# Antibody Fv variants against a DUF1902 domain-containing protein

The binder covered a patch of β-strands, the side of a neighbouring helix and a few loop residues on a DUF1902 domain-containing protein from Betaproteobacteria. The strands offered hydrophobic side chains and exposed backbone, while the helix presented a histidine and two glutamates.

Target sequence: MNRYCIWFLTPDDEVLRRAEVALDNTIHCHAVLEEIESQLAIDCGLSSVVIMEWKRFEEPAPSPFA

Starting Fv: VH: EVQLVQSGAEVKKPGESLKISCKGSGYSFTGDFIGWVRQMPGKGLEWMGYIYPYKDFKRYSEKFKVQVTISADKSISTAYLQWSSLKASDTAMYYCARSSEESGSFTVLGVWGQGTLVTVSS VL: DIVMTQTPLSLSVTPGQPASISCRSSQSLDEEGQPMSLHWYLQKPGQSPQLLIYEVSNRASGVPDRFSGSGSGTDFTLKISRVEAEDVGVYYCMQTLNALPTFGQGTKVEIK

The two are predicted to dock like this:
């Protein structure tokens, strides 16, 4: 499971909004971005959104386990 | 394999119109997103604006939003920068660039065209 | 617009010596849960700009490890551990906060 912070624009606002999402895949193609955009638009009650920036959350440092 | 090829140098007079092009080739996940950057002679880089034709979306920096028009034709993978009436102060090198696939931001430019020199003089 | 101020504007370096370039933003580039929205470009003489460092400290593909970036908030630094002749050119920082990029004014690096 990959967790991302997403920054996106809405039709009514020129300032980026922020959301957090969890994906089974990584953001590596338009299709993944479009799936996220579609769900964000539904959740916000908007016709569309445009993702401009995404960042995977850094995992906690690995345990120093030998 | 990902390239941006810009149209050739232009020598124009004040008051003339101009449309320069930036044609993309090769596959790139972020390659539909094209930014334009100006560099006046002997000066630094200035962000002008960008276009994301896949979403019919474009934004200009405040300085340029009334000076130029950014457009694209998806069918030939080409973005354009256009002036309706050139001024001598438009003399500059103009770069197009597409997003880096290494960054999680469309506005981080990774692949740059070779530049188009526009000279506007009497 | 967020103003990016670079220092120095010009730098002459003996080959093999370190170099350091500072970039300061007019407002904090930090945001909760995201990497720094600060990147570095190099424009070699007669060439198009090229991405050098993205997200403060990540080297772009093909960039030698003598280049490193650091910083947070409003203060960022690019370091070259040992300057080589091929490193001459103008270095620009660029911020991407709110998807409205701006460049610093550039730092010219020369070999003396």
């Amino acid at each position: 499971m990959n967790r991302y912070c997403i920054w996106f624009l809405t039709p009514d606002d020129e300032v980026l909004r922020r959301a957090e999402v969890a994906l089974d895949n990584t953001i590596h193609c338009h299709a993944v971005l479009e799936e996220i955009e579609s769900q964000l638009a539904i959740d916000c009650g908007l016709s569309s959104v445009v993702i401009m920036e995404w960042k995977r959350f850094e995992e906690p440092a690995p345990s120093p386990f030998a | 394999e990902v390239q941006l090829v810009q149209s050739g140098a232009e020598v124009k007079k004040p008051g003339e119109s101009l449309k320069i092009s930036c044609k993309g080739s090769g596959y790139s996940f972020t390659g539909d997103f094209i930014g334009w950057v100006r560099q006046m002679p002997g000066k630094g880089l200035e962000w002008m604006g960008y276009i994301y034709p896949y979403k019919d979306f474009k934004r200009y920096s405040e300085k340029f939003k009334v000076q130029v028009t950014i457009s694209a034709d998806k069918s030939i993978s080409t973005a354009y920068l256009q002036w309706s009436s050139l001024k001598a102060s438009d003399t500059a090198m103009y770069y197009c660039a597409r997003s880096s696939e290494e960054s999680g931001s469309f506005t981080v430019l990774g692949v740059w065209g070779q530049g188009t020199l526009v000279t506007v003089s009497s | 617009d967020i103003v990016m101020t670079q220092t120095p504007l010009s730098l002459s370096v003996t080959p093999g010596q370190p170099a350091s370039i500072s970039c300061r933003s007019s407002q904090s580039l930090d945001e909760e849960g995201q990497p720094m929205s600060l990147h570095w470009y190099l424009q070699k003489p007669g060439q198009s700009p090229q991405l050098l460092i993205y997200e403060v400290s990540n080297r772009a593909s093909g960039v030698p490890d003598r280049f490193s970036g650091s910083g947070s908030g409003t203060d960022f630094t690019l370091k070259i551990s040992r300057v080589e002749a091929e490193d001459v050119g103008v270095y620009y920082c660029m911020q991407t906060l709110n998807a409205l990029p701006t460049f610093g004014q550039g730092t010219k690096v020369e070999i003396k």

All structures and binding outcomes here were computed predictions, not measurements. Residues were numbered sequentially along each chain, without an antibody numbering scheme.

At the start, heavy-chain CDR-H3 paired with the backbone of target Met52 and Trp54. CDR-H1 and CDR-H2 reached the target helix around His30, Glu34 and Glu37, and the light chain added contacts that included target Trp7 and Lys55. Each trial was built on the best design so far and compared with it.

Trial 1. Light-chain A99S added a hydroxyl to a CDR-L3 alanine that rested on target Met52. Predicted affinity was essentially unchanged, and the substitution was not kept. Ser99 lay against target Leu9 instead, apparently trading one small contact for another of similar value.

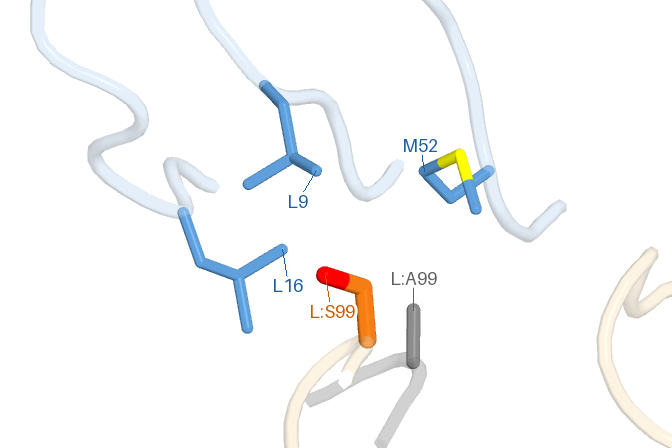
Light-chain A99S, with the old side chain in gray, the new one in orange and target Leu9, Leu16 and Met52 in blue. These views use one predicted model apiece and draw its polar contacts as dashes; only those that persist from model to model count as bonds in the text.

Trial 2. Heavy-chain F106G removed a CDR-H3 ring that sat among target Leu33, Ile51, Met52 and Trp54. The variant was predicted to bind worse. Gly106 kept the backbone hydrogen bond to target Met52 but none of the packing, which suggested that the side chain mattered here as well as the backbone.

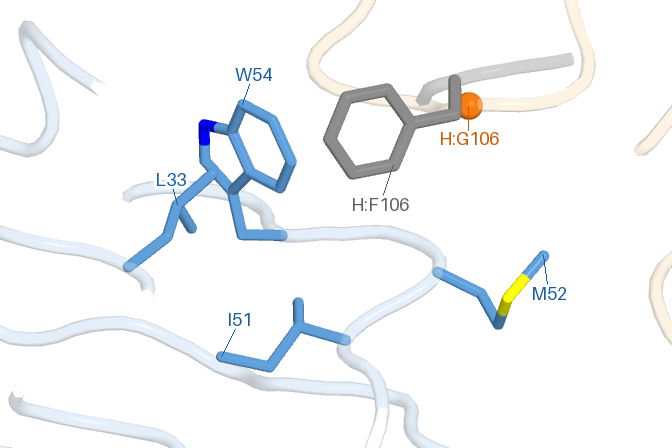
Heavy-chain F106G with target Leu33, Ile51, Met52 and Trp54.

Trial 3. Heavy-chain G104F put a ring on the CDR-H3 glycine whose backbone paired with target Trp54. The modelled interaction got weaker. Phe104 kept the pairing and leaned on Trp54, but heavy-chain Phe29 lost its backbone hydrogen bond to target His30, and light-chain Glu55 its salt bridge to target Lys55. Making room for a side chain probably displaced neighbouring loops.

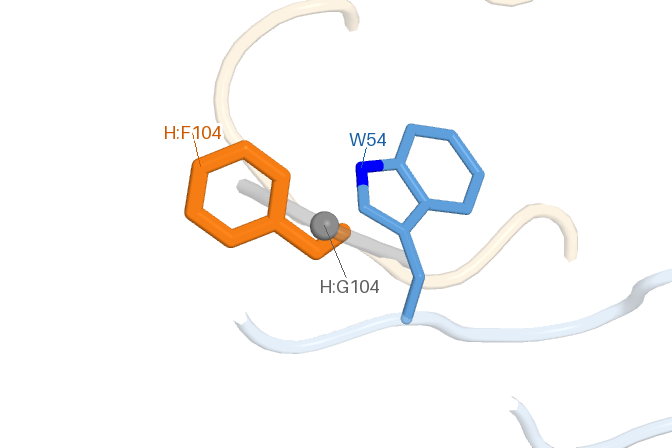
Heavy-chain G104F beside target Trp54.

Trial 4. Heavy-chain D32Y and F106P changed a CDR-H1 aspartate that grazed target His30 and the phenylalanine whose backbone paired with target Met52. Predicted affinity decreased sharply. The Fv could not be placed reliably, so no new contacts could be read. Proline lacks an amide hydrogen and may have broken the pairing, though neither substitution was tested alone.

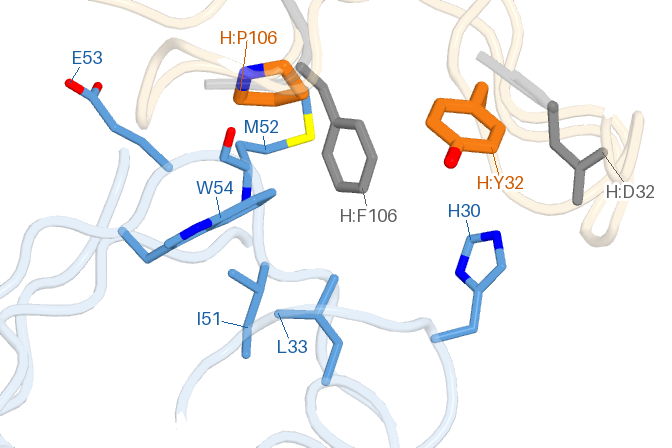
Heavy-chain F106P and D32Y, laid onto the earlier pose, with target His30, Leu33, Met52 and Trp54.

Trial 5. Heavy-chain S105L replaced a CDR-H3 serine touching target Glu53, and light-chain E55W replaced the CDR-L2 salt-bridge partner of target Lys55. The modelled interaction became much weaker. Leu105 and Trp55 each met the same target residue as before. Covering charged groups with hydrophobic side chains while giving up a salt bridge was the likely cost.

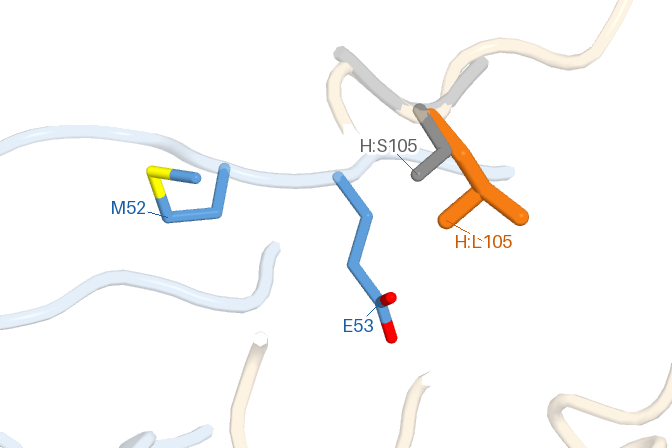
Heavy-chain S105L with target Met52 and Glu53.

Trial 6. Heavy-chain Y52W and F57Y enlarged two CDR-H2 rings. Tyr52 had hydrogen-bonded to target His30 and touched Val50, while Phe57 had rested on target Leu9. This pair was predicted to bind far worse, and no dependable pose emerged. One or both sites may have had little room to spare, even for another aromatic residue.

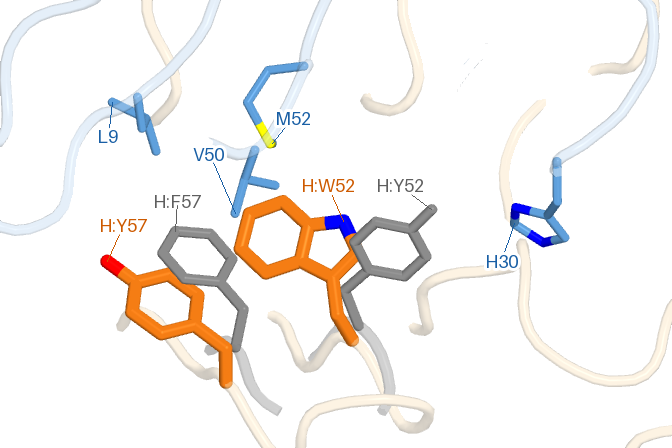
Heavy-chain Y52W and F57Y, laid onto the earlier pose, with target Leu9, His30, Val50 and Met52.

Trial 7. Light-chain G33V altered a CDR-L1 glycine that only brushed target Trp7 and Arg18. The modelled interaction stayed about as strong, and glycine was retained. Val33 reached target Cys5 and Phe57, but this added packing seemed to bring no net benefit.

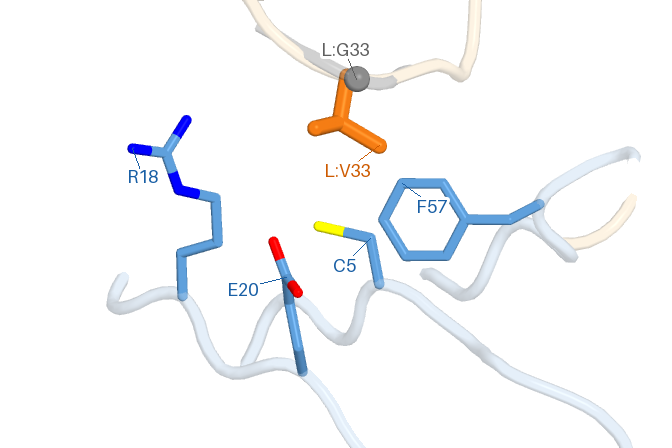
Light-chain G33V with target Cys5, Arg18, Glu20 and Phe57.

Trial 8. Heavy-chain G104W, opposite target Trp54, was combined with light-chain T96H, at a CDR-L3 position without a lasting contact. Predicted affinity decreased. Trp104 lay against target Trp54 and His96 hydrogen-bonded to target Glu53, yet the polar contacts lost in trial 3 disappeared again, and heavy-chain Phe106 left target Ile51. Crowding at position 104 was again plausible.

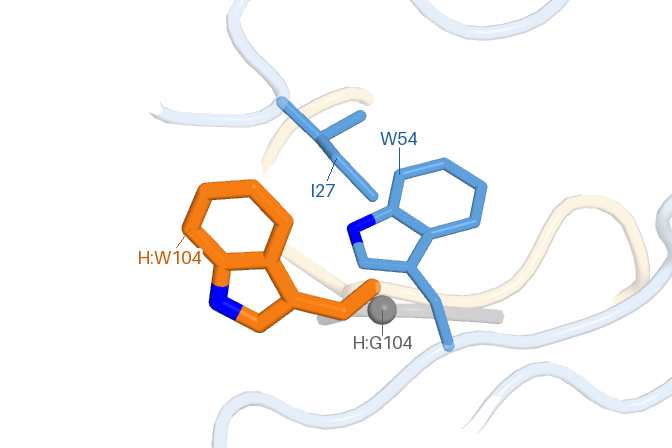
Heavy-chain G104W with target Ile27 and Trp54.

Trial 9. Heavy-chain G104L changed the same backbone-paired glycine, and light-chain P35I a CDR-L1 proline with no consistent target contact. The design was predicted to bind worse. Leu104 touched target Trp54 and Ile35 touched target Glu53, but the same links to target His30 and Lys55 broke. Aliphatic bulk appeared to disturb the fit as aromatic bulk had.

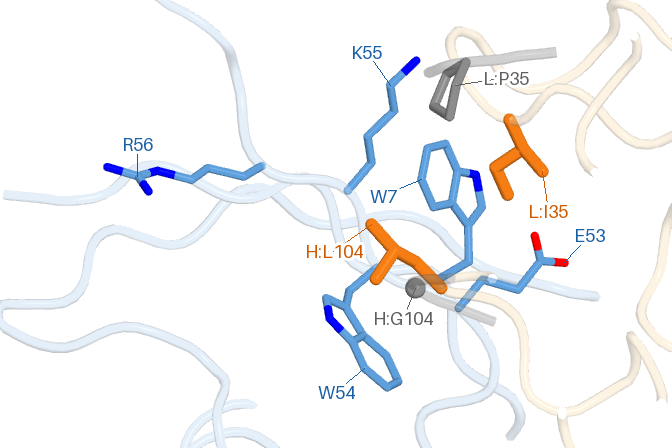
Heavy-chain G104L and light-chain P35I with target Trp7, Glu53, Trp54 and Lys55.

Trial 10. Heavy-chain F29S removed a CDR-H1 ring spread over target Ile27 to His30, Leu33 and Trp54, while heavy-chain G104D replaced the glycine facing Trp54. The modelled interaction weakened. Ser29 made only a backbone hydrogen bond with target His30, whereas Asp104 added packing and a hydrogen bond to target Trp54. Losing the ring, the glycine or both could have been responsible.

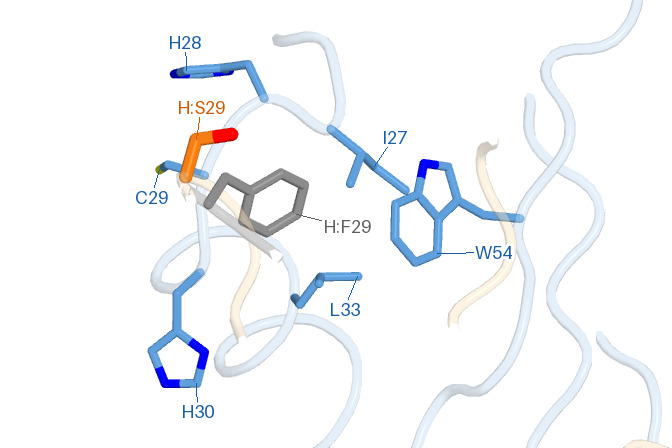
Heavy-chain F29S with target Ile27 to His30, Leu33 and Trp54.

Trial 11. Heavy-chain Y50W and F57G changed CDR-H2 residues lying on target Met52 and Leu9, respectively. Predicted affinity fell. Trp50 contacted target Leu9 in place of Met52, and Gly57 made no stable contact. The larger ring apparently could not stand in for the original pair.

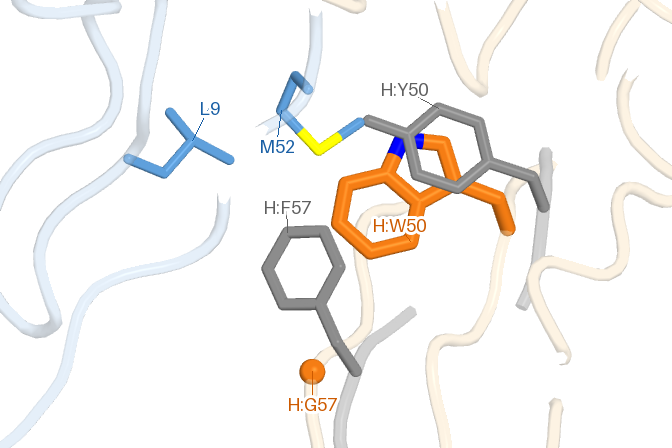
Heavy-chain Y50W and F57G with target Leu9 and Met52.

Trial 12. Heavy-chain F57K exchanged the ring on target Leu9 for a flexible, charged side chain. The variant was predicted to bind much worse. Its pose was too uncertain to interpret, but a charge probably suited this hydrophobic patch poorly.

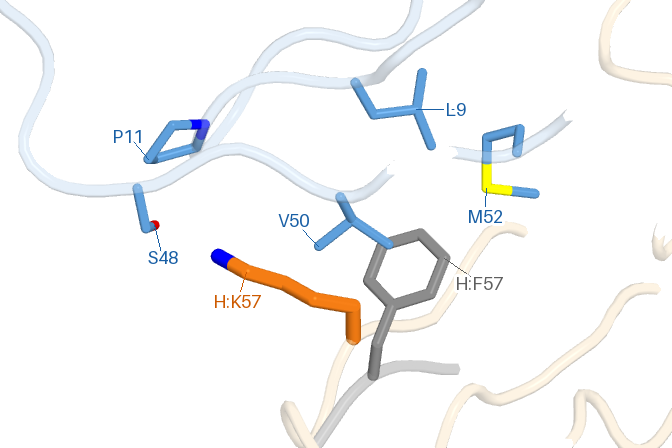
Heavy-chain F57K, laid onto the earlier pose, with target Leu9, Pro11, Val50 and Met52.

Trial 13. Heavy-chain F33K replaced a CDR-H1 ring on target Met52, and light-chain T96L replaced the unengaged threonine. The modelled interaction got weaker. Lys33 still touched target Met52 and bonded to its backbone, while Leu96 found no steady partner. Heavy-chain Gly104 lost its pairing with target Trp54, hinting that CDR-H3 had been unsettled.

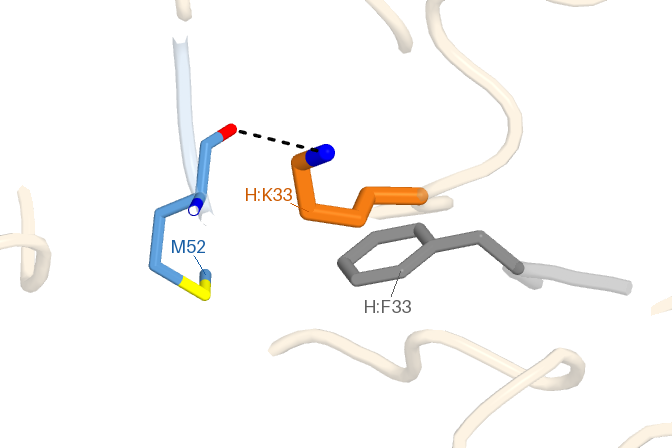
Heavy-chain F33K beside target Met52.

Trial 14. Heavy-chain Y54K changed a CDR-H2 tyrosine that touched target His30 and hydrogen-bonded to Glu34, and light-chain T96K changed the unengaged threonine again. Predicted affinity decreased. Lys54 formed a salt bridge with target Glu34, Lys96 only skimmed target Glu53, and heavy-chain Phe29 lost part of its hold. The contacts did not reveal which substitution carried the cost.

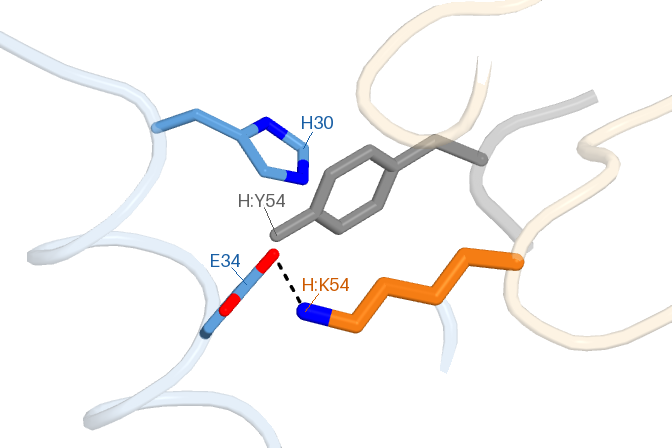
Heavy-chain Y54K with target His30 and Glu34.

Trial 15. Heavy-chain G31D gave a side chain to a CDR-H1 glycine with no persistent contact. Predicted affinity increased, and this became the best design so far. Asp31 lay against target His30 and hydrogen-bonded to it, apparently outweighing the like charge of nearby target Glu34. A small repositioning may also have helped: heavy-chain Phe33 reached target Val50 and heavy-chain Lys55 bonded to the backbone of target Val49, while heavy-chain Phe29 left target Ile27 to Cys29.

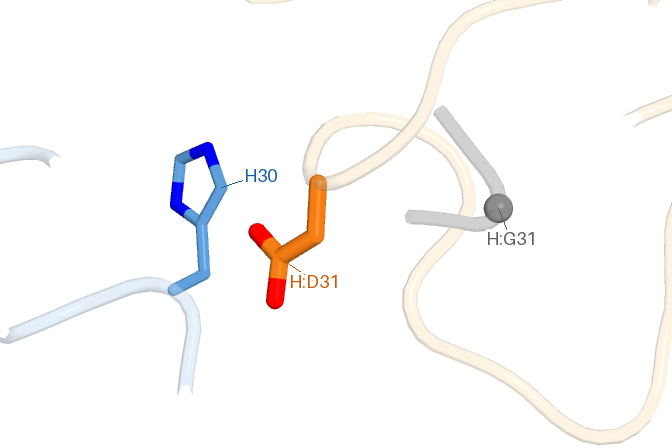
Heavy-chain G31D beside target His30, with the old binder laid onto the new pose.

Trial 16. Heavy-chain S105N and F106R changed the serine on target Glu53 and the ring among target Leu33, Ile51, Met52 and Trp54. The modelled interaction got stronger, and both were carried forward. Asn105 hydrogen-bonded to target Glu53. Arg106 preserved the backbone pairing and the packing against target Met52 and Trp54, adding a salt bridge to Glu37 and a hydrogen bond to the Ile51 backbone. Gaining polar partners while keeping the site filled probably helped, though the credit could not be divided.

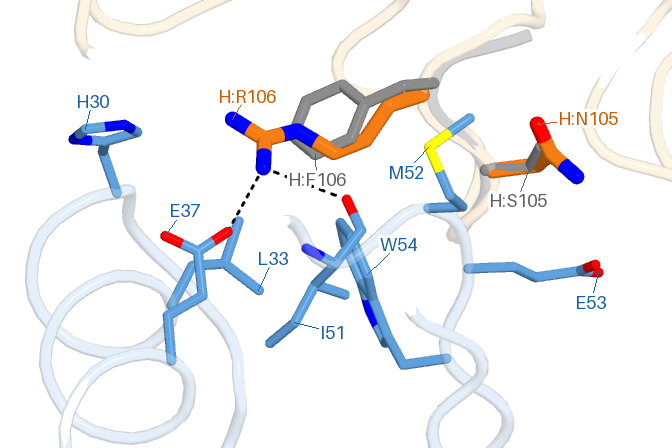
Heavy-chain S105N and F106R with target Glu37 and Ile51 to Trp54.

Trial 17. Heavy-chain F33M replaced the ring on target Val50 and Met52, and heavy-chain R106F reverted the arginine that bridged to target Glu37. Predicted affinity dropped steeply. Met33 had no steady contact, and Phe106 sat among target Leu9, Leu16, Met52 and Glu53 without its backbone pairing. These differed from its earlier neighbours, suggesting that the Fv had shifted, perhaps for want of heavy-chain Phe33.

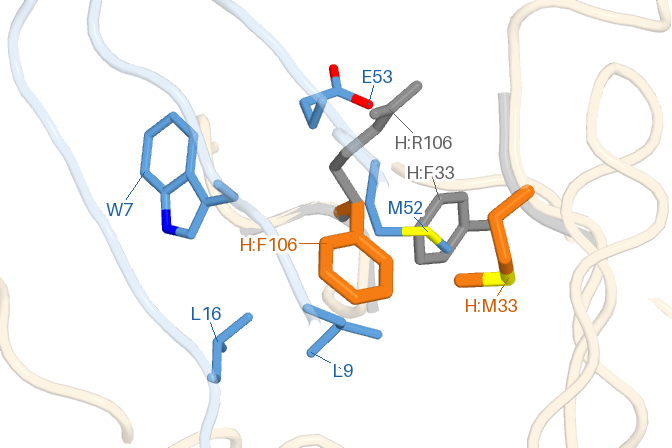
Heavy-chain F33M and R106F with target Leu9, Leu16, Met52 and Glu53, the old binder laid onto the new pose.

Trial 18. Heavy-chain D32Y changed an aspartate that now lacked a stable contact, and heavy-chain Y54K changed the tyrosine on target His30 and Glu34. The variant was predicted to bind better, and both were kept. Tyr32 settled against target His30 and Lys54 formed a salt bridge with target Glu34, although heavy-chain Asp31 and Tyr52 lost side-chain hydrogen bonds to His30. The new tyrosine may have taken over the old one's packing. Both substitutions had appeared in variants predicted to bind worse (trials 4 and 14), so those pairs had been poor guides to their value here.

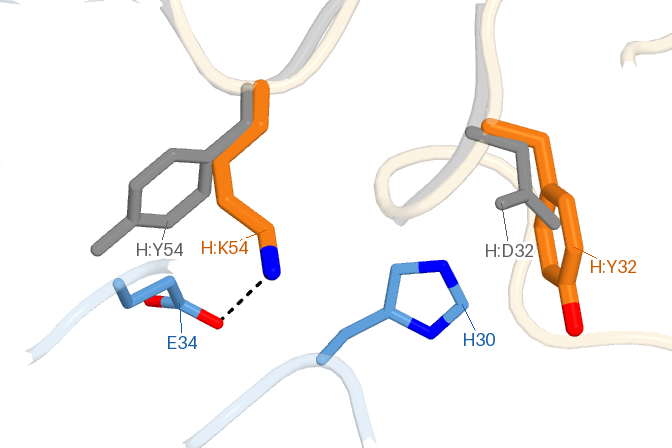
Heavy-chain D32Y and Y54K with target His30 and Glu34.

The trial 18 design was the best overall and was predicted to bind far better than the start, with a confidently modelled interface. It carried heavy-chain G31D, D32Y, Y54K, S105N and F106R, with the light chain unchanged.

Final Fv: VH: EVQLVQSGAEVKKPGESLKISCKGSGYSFTDYFIGWVRQMPGKGLEWMGYIYPKKDFKRYSEKFKVQVTISADKSISTAYLQWSSLKASDTAMYYCARSSEESGNRTVLGVWGQGTLVTVSS VL: DIVMTQTPLSLSVTPGQPASISCRSSQSLDEEGQPMSLHWYLQKPGQSPQLLIYEVSNRASGVPDRFSGSGSGTDFTLKISRVEAEDVGVYYCMQTLNALPTFGQGTKVEIK

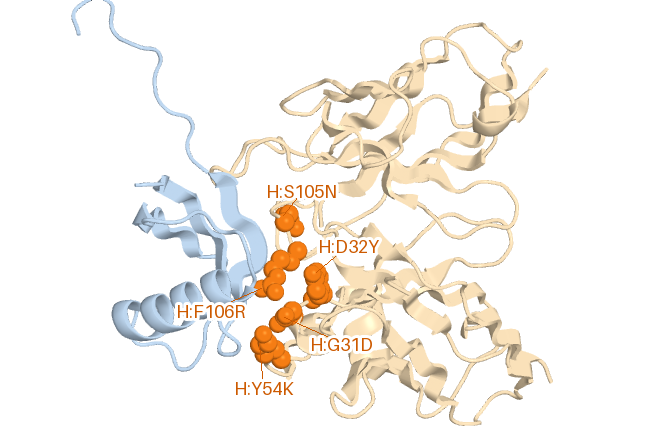
The final complex, with the target in pale blue, the binder in pale orange and side chains that differ from the start as orange spheres.

Against this target, the predictions favored backbone pairing and aromatic packing on the strands, with positive charges facing the helix. Heavy-chain positions 104 and 106 paired with target Trp54 and Met52. Position 104 did best as glycine, and 106 with a large side chain, arginine also reaching target Glu37. Between them, Asn105 gave target Glu53 a polar partner. Heavy-chain Phe33, Tyr50, Tyr52 and Phe57 covered target Leu9, Val50 and Met52. At the helix, heavy-chain Asp31 and Tyr32 met target His30, while heavy-chain Lys54 and Lys55 matched target Glu34 and Glu37.

The predictions disfavored bulk at heavy-chain 104, glycine at 106 and lysine at 57. On the less direct evidence of paired substitutions, they also disfavored proline at heavy-chain 106, loss of the ring at heavy-chain 33, and hydrophobic residues against target Glu53 and Lys55. Small light-chain substitutions tried alone made little difference, and extra packing did not raise predicted affinity when it disturbed the bonds to target His30 and Lys55 together.